# Substitutions in a nanobody directed at an Aliidiomarina HPt domain

The starting design was a 125-residue nanobody set against a mostly helical face of an HPt domain-containing protein from Aliidiomarina. All binding outcomes were computed from predicted structures, and neither was measured.

Target sequence: MQGKDAQLDTELLQQYVEILGKEGIAASFITFESMCPQYLQELHGLMGLENETAIRQCAHKMKGSCRSLGFIRLGQSMEVIEKEQWTMAQLEARVSAWGPMMHEDIAAAKAWLANQT

Starting nanobody sequence: QVQLQESGGGLVQAGGSLRLSCAASGRFSDIALMGWFRKAPGKEREFVAAIIVFLDLTYYADSVKGRFAFSRDNAKNTVYLQMNSLKPEDTAVYYCVALVQFDDPGGQPKIHHYWGQGTQVTVSS

Predicted structure:
């Protein structure tokens, strides 16, 4: 049985703090947060068209953005859409759950960063 | 295994320009970050510029903002640093850095640092 995915890749985020400083990572979280509504709008539009190939391509892009900032379970959820078989109902449920999870995980990332010296 | 190869260094007069290249080769799933650091004799290694690849978000050290421009060519896994208005204090060995992701079946992706061997930039007055 696979346990729950972790929220954050803190090893990666520590490397980013060393390279870019806390300010650089904070700016990256803000950029990611601003991109998420656009990603979700694009994905919902493609779901309305039932364009599976484009849905998978959008999920790939979302996965890359998530993993680049250490958002593990957000990225894993998009990997399921990108690479696995699903019904439209399963897709709709996953996308609906992703939004609240994204808000939770961005908040956790900002809290983690605030505790770094 | 990933290798980073820098090129484009050299000797230039103050006020001049150089363009550095860094090509990534090898096996990997995705590149999360590519960037440039520099080391001058007697100084700590200093951040210059970087991009978080999937966000297309570029960062510059304050000392190079407005003078250096970062770009990349995804088809070739190559990044460039256009260095304009060069000053003697820009003299350093410039290193390419990459944070690279590898898929790990059944686990979370692994992230590894890779550094190039460096390319010398010398700015004479």
């Amino acid at each position: 049985m696979q346990g729950k995915d972790a929220q954050l890749d803190t090893e990666l985020l520590q490397q980013y703090v060393e390279i870019l400083g806390k300010e650089g990572i904070a700016a990256s979280f803000i950029t990611f947060e601003s991109m998420c509504p656009q990603y979700l709008q694009e994905l919902h539009g493609l779901m309305g068209l039932e364009n599976e190939t484009a849905i998978r391509q959008c999920a790939h892009k979302m996965k890359g953005s998530c993993r680049s900032l250490g958002f593990i379970r957000l990225g894993q959820s998009m990997e399921v859409i990108e690479k696995e078989q699903w019904t439209m109902a399963q897709l709709e449920a996953r996308v609906s759950a992703w939004g609240p999870m994204m808000h939770e995980d961005i908040a956790a990332a900002k809290a983690w960063l605030a505790n770094q010296t | 295994q990933v290798q980073l190869q820098e090129s484009g260094g050299g000797l230039v007069q103050a006020g001049g320009s150089l363009r550095l290249s860094c090509a990534a080769s090898g096996r990997f799933s995705d590149i999360a970050l590519m960037g440039w650091f520099r080391k001058a004799p007697g100084k700590e290694r200093e951040f210059v510029a970087a991009i978080i690849v999937f966000l297309d978000l570029t960062y510059y050290a304050d000392s190079v903002k407005g003078r250096f421009a970062f770009s990349r060519d995804n088809a070739k896994n190559t990044v460039y640093l256009q260095m304009n208005s060069l000053k003697p204090e820009d003299t350093a060995v410039y290193y390419c850095v990459a944070l690279v992701q590898f898929d790990d079946p059944g686990g979370q992706p692994k992230i590894h640092h890779y550094w190039g061997q460096g390319t010398q930039v010398t700015v004479s007055s």

Numbering is sequential along each chain, not an antibody scheme. Binder L33 (CDR1), F37 and F47 (framework), I52 (CDR2) and L99 (CDR3) together covered a hydrophobic patch formed by target Y16, I19 and L20. Other CDR2 residues lay against target G24, S28, T31, M35, G64 and L69, while CDR3 also reached target L12, Q15, R67 and I72.

## 1. Positions 52 and 108

I to V at position 52 (CDR2), with Q to M at position 108 (CDR3), left the predicted hold on the target looser than that of the starting design. Binder I52 had touched target L20, and binder Q108 target I72. The variant could not be placed reliably, so contacts offered no explanation and neither substitution could be singled out.

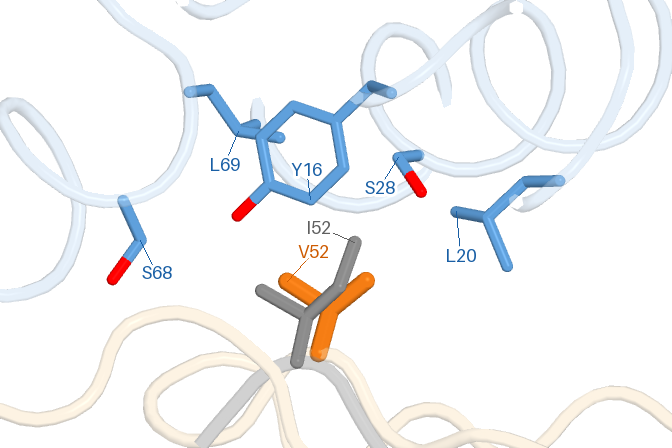
I to V at position 52 near target Y16, L20 and L69, with the old side chain gray, the new one orange and target residues blue. Each close-up shows one of several predicted models, with close polar atoms joined by dashes; some don't hold up in repeat predictions, and the text doesn't count them.

## 2. Position 99

The predicted affinity conferred by L to D at position 99 (CDR3) roughly equaled that of the running best. The leucine had rested against target Q15, Y16 and I19, whereas the aspartate hydrogen-bonded to Y16. Binder L33 and I52 lost target L20, and binder D103 gained a salt bridge with target K63 but approached the like-charged E82. Gains and losses may have canceled, and the starting design was retained.

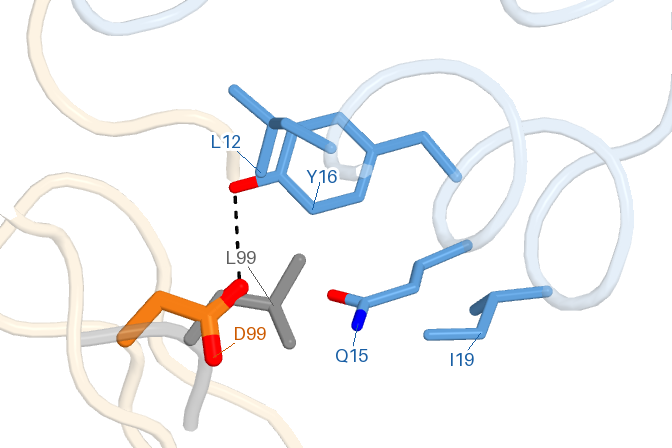
L to D at position 99 with target L12, Q15, Y16 and I19.

## 3. Position 54

For the variant with F to G at position 54 (CDR2), predicted affinity improved. The ring had pressed against target G64, while the glycine only grazed G64, S65 and S68. Binder I52 gained contact with target Y16, and binder Q108 with target Q2. Removing the ring may have let the loop settle against a helix surface with little room for side chains. This variant became the running best.

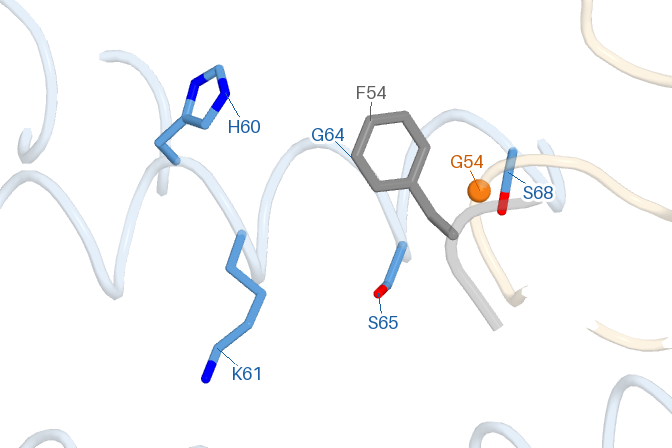
F to G at position 54 with target G64, S65 and S68.

## 4. Positions 54 and 55

G to P at position 54, with L to Y at position 55 (both CDR2), left the modelled hold much looser. Binder G54 had skimmed the target, and binder L55 had contacted target M35, S65 and L69. No dependable binding arrangement emerged. Proline restricts the backbone and tyrosine needs more room than leucine, so either could have disrupted the loop.

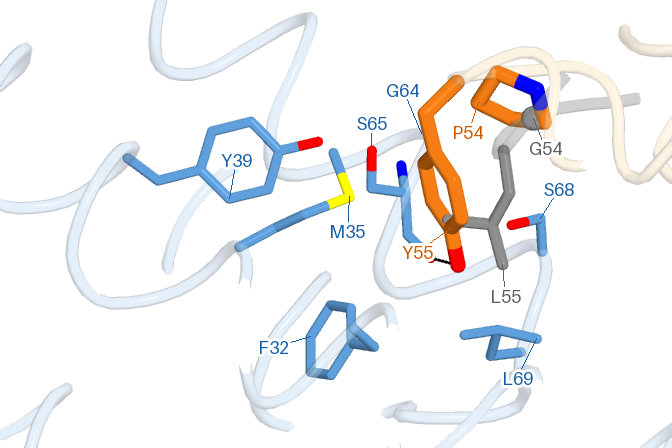
G to P at position 54 and L to Y at position 55 with target M35, G64, S65 and L69.

## 5. Position 54

The predicted affinity conferred by G to T at position 54 trailed far behind that of the running best. The light contact with target G64, S65 and S68 gave way to an uncertain placement of the binder. Size alone was an unlikely cause, since the larger phenylalanine had been accommodated. Threonine branches at its beta carbon, next to the backbone, which may have hindered the loop's conformation.

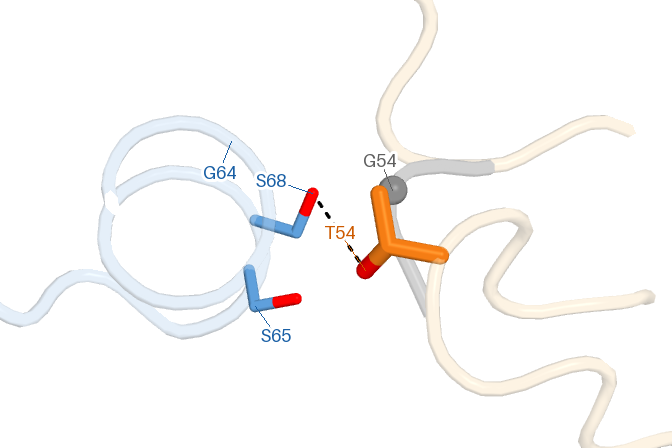
G to T at position 54 with target G64, S65 and S68.

## 6. Position 111

With I to S at position 111 (CDR3), computed affinity improved. The isoleucine had lain against target E11, L12 and Q15, whereas the serine hydrogen-bonded to Q15 through both backbone and side chain. A small hydroxyl group appeared to suit this polar neighbor better. Binder A32 also gained a backbone hydrogen bond to target Y16, while binder I52 reached target L69 and binder V97 reached target I19. The substitution was carried forward.

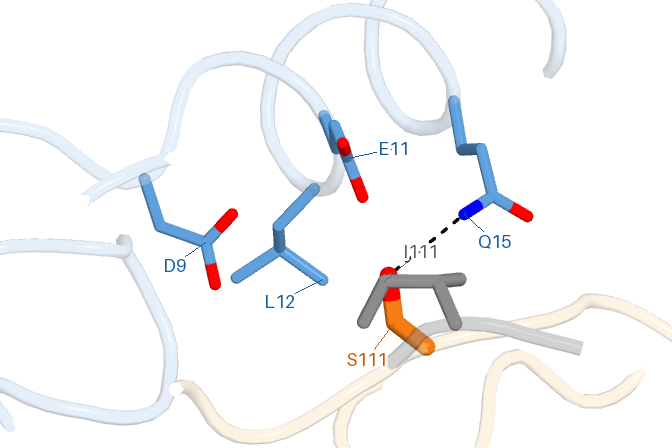
I to S at position 111 with target E11, L12 and Q15.

## 7. Positions 33 and 103

L to P at position 33 (CDR1), with D to G at position 103 (CDR3), left the predicted hold far looser. Binder L33 had spanned target Y16, I19 and L20, and binder D103 had formed a salt bridge with target R67. The variant yielded no trustworthy placement. It removed both a hydrophobic anchor and a charge, and their effects could not be separated.

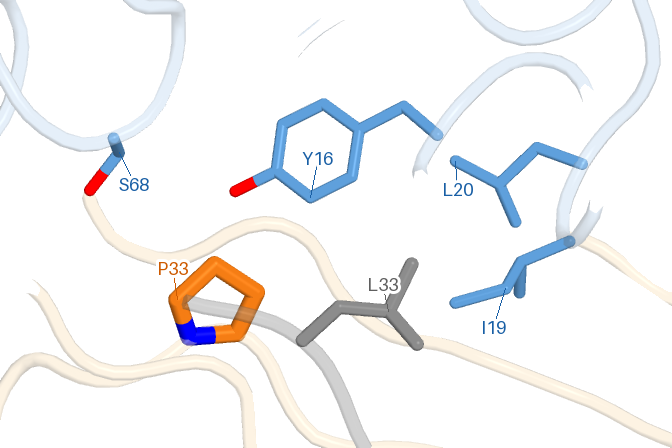
L to P at position 33 with target Y16, I19 and L20.

## 8. Position 113

The expected affinity conferred by H to Y at position 113 (CDR3) trailed that of the running best. The histidine had touched target I19 and hydrogen-bonded to Q15 through backbone and side chain. The tyrosine touched both residues but bonded instead to the backbone of Q15. Binder F47 and Y59 gained contacts, but binder V97 and L99 lost target I19 and binder L55 lost target S65, suggesting that the larger ring shifted the interface.

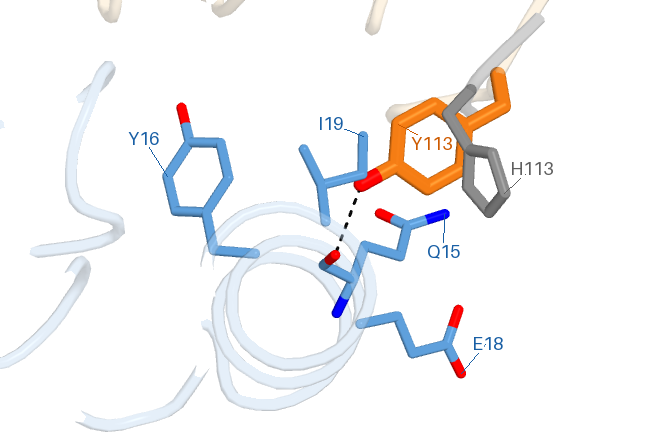
H to Y at position 113 with target Q15, E18 and I19.

## 9. Position 33

For the variant with L to I at position 33, predicted affinity declined sharply. The isoleucine kept target Y16 and I19 but missed L20. The salt bridge from binder D30 to target R67 also disappeared, as did binder A32's bond to target Y16 and binder I52's contact with target L69. Because the two side chains are isomers, shape was the likely cause, with beta branching perhaps displacing CDR1.

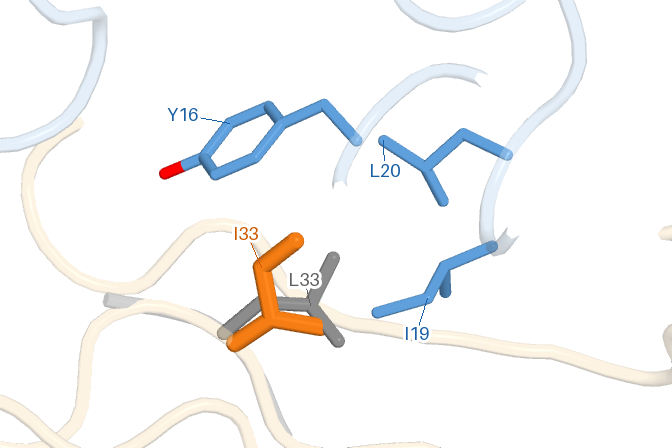
L to I at position 33 with target Y16, I19 and L20.

## 10. Positions 55 and 57

L to I at position 55, with L to F at position 57 (both CDR2), left the predicted hold much tighter. Binder I55 kept target M35, S65 and L69 and added S28 and T31. Binder F57 extended its contact from target T31 alone to A27 and S28, small residues over which a flat ring can lie. Binder Y59 gained target G24, and binder Q108 gained target D9.

The broader packing apparently outweighed losing the salt bridge from binder D30 to target R67 and the backbone hydrogen bonds from binder A32 and G54 to target Y16 and S68, respectively. Both substitutions were carried forward, although their separate contributions were unknown.

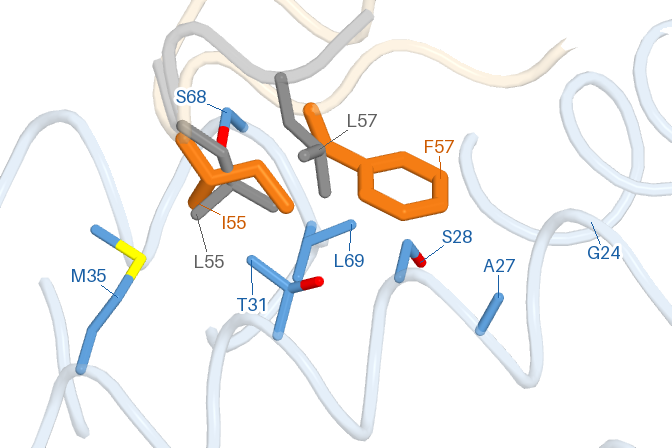
L to I at position 55 and L to F at position 57 with target A27, S28, T31, M35 and L69.

## 11. Position 112

The computed affinity conferred by H to V at position 112 (CDR3) about matched that of the running best. Both side chains merely brushed target Q15, which probably made their chemistry unimportant. The running best was unchanged.

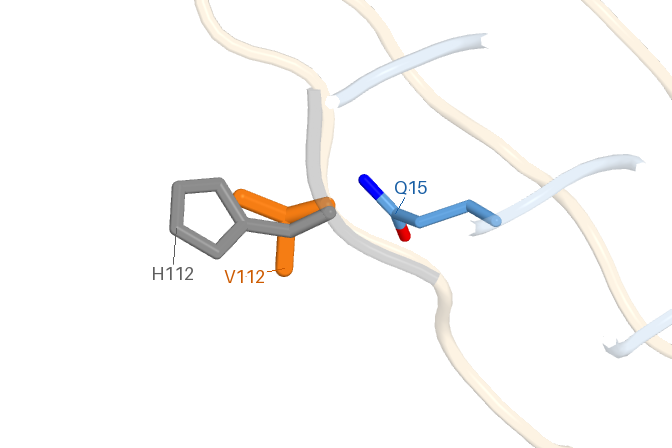
H to V at position 112 with target Q15.

## 12. Position 50

With A to W at position 50 (CDR2), predicted affinity declined. The alanine had hardly reached target L20, whereas the tryptophan lay against L20 and G24. Binder F47 and I52 lost L20, and binder Y59 lost G24. Despite new CDR3 contacts with target L12, I19 and R67, the bulky ring seemed to crowd out well-placed neighbors.

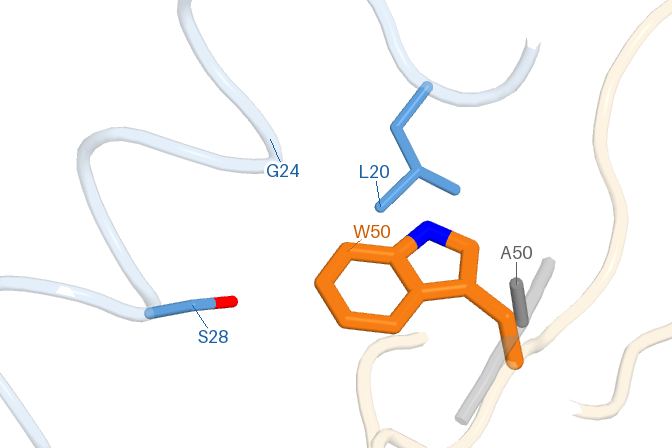
A to W at position 50 with target L20, G24 and S28.

## 13. Positions 32 and 113

A to V at position 32 (CDR1), with H to Q at position 113 (CDR3), left the modelled hold about as it was. Binder position 32 stayed marginal, grazing target L12 as well as Y16. Binder Q113 kept target I19 and traded the bonds to Q15 for one to E18, plausibly an even exchange. Neither substitution was retained.

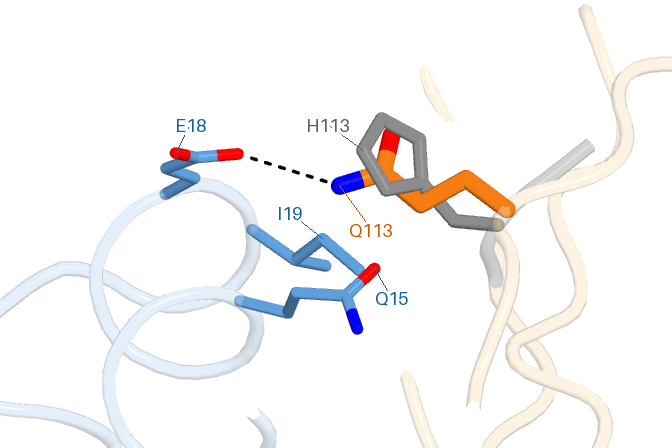
H to Q at position 113 with target Q15, E18 and I19.

## 14. Position 110

The predicted affinity conferred by K to R at position 110 (CDR3) was level with that of the running best. Neither positively charged side chain made lasting contact with the target. Binder Q101 and S111 gained hydrogen bonds to target R67 and Q15, respectively, while binder Q108 lost target D9. The lysine was kept.

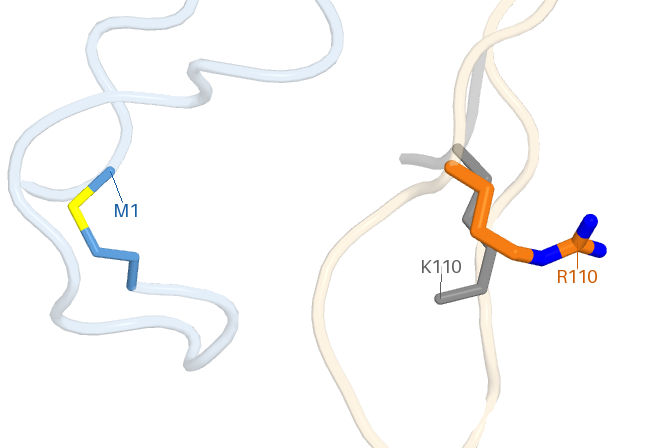
K to R at position 110 with target M1.

## 15. Positions 55 and 59

For the variant with I to V at position 55 and Y to K at position 59 (both CDR2), predicted affinity declined steeply. Binder V55 kept target M35 and L69 and gained F32, but lost S28, T31 and S65. Binder K59 replaced the tyrosine's contact with target G24 by a hydrogen bond to the backbone of L20. Binder F57 lost target T31, and CDR3 lost target D9 and a bond to Q15. Thinner CDR2 packing was a plausible cause, but neither substitution was tested alone.

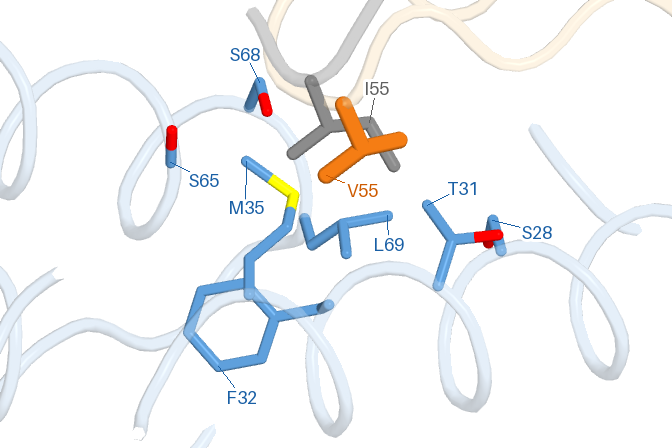
I to V at position 55 with target S28, T31, F32, M35 and L69.

## 16. Position 50

A to T at position 50 left the predicted hold looser. The threonine made fuller contact with target L20 than the alanine had, so contacts alone did not explain the decline. Together with the tryptophan result, this suggested little room for anything larger than alanine.

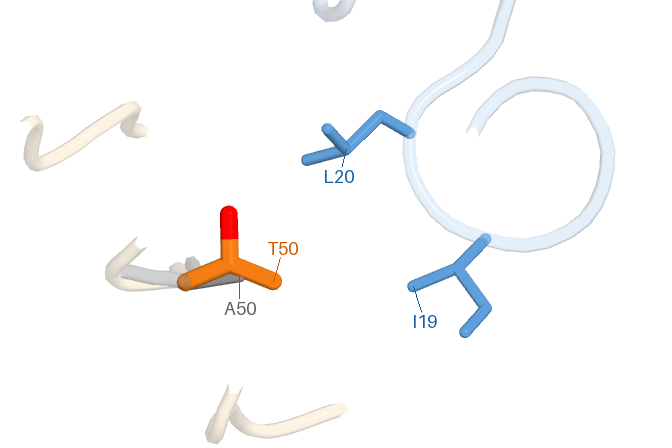
A to T at position 50 with target I19 and L20.

## The overall best design

Variant 10 was the overall best, carrying G54, I55, F57 and S111. Its interface was modelled with confidence, and its predicted binding far exceeded that of the starting design.

Final nanobody sequence: QVQLQESGGGLVQAGGSLRLSCAASGRFSDIALMGWFRKAPGKEREFVAAIIVGIDFTYYADSVKGRFAFSRDNAKNTVYLQMNSLKPEDTAVYYCVALVQFDDPGGQPKSHHYWGQGTQVTVSS

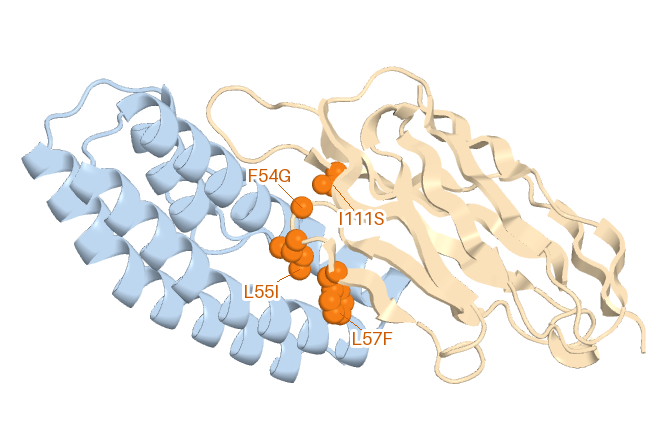
The final complex, with the target pale blue, the binder pale orange and side chains that differ from the start shown as orange spheres.

## What the predictions favored

The predictions favored hydrophobic coverage of target Y16, I19 and L20, supplied by binder L33, F37, F47, I52, V97 and L99. Position 33 needed the shape of leucine, whereas position 99 tolerated aspartate. In CDR2, they favored glycine at 54 beside target S65, and the pairing of I55 and F57 across target A27, S28, T31, M35 and L69, with binder Y59 over target G24. Near target Q15, they preferred a small hydrogen-bonding residue at binder position 111 and a moderately sized polar one at 113. Binder Q108 linked target D9, R67 and I72, while positions 110 and 112 appeared to matter little.

The predictions disfavored beta-branched residues at binder positions 33 and 54, enlargement of A50 and tyrosine at 113. The proline-containing pairs, V52 with M108, and V55 with K59 were also disfavored as combinations. A new contact was no benefit in itself, particularly when neighboring residues lost theirs.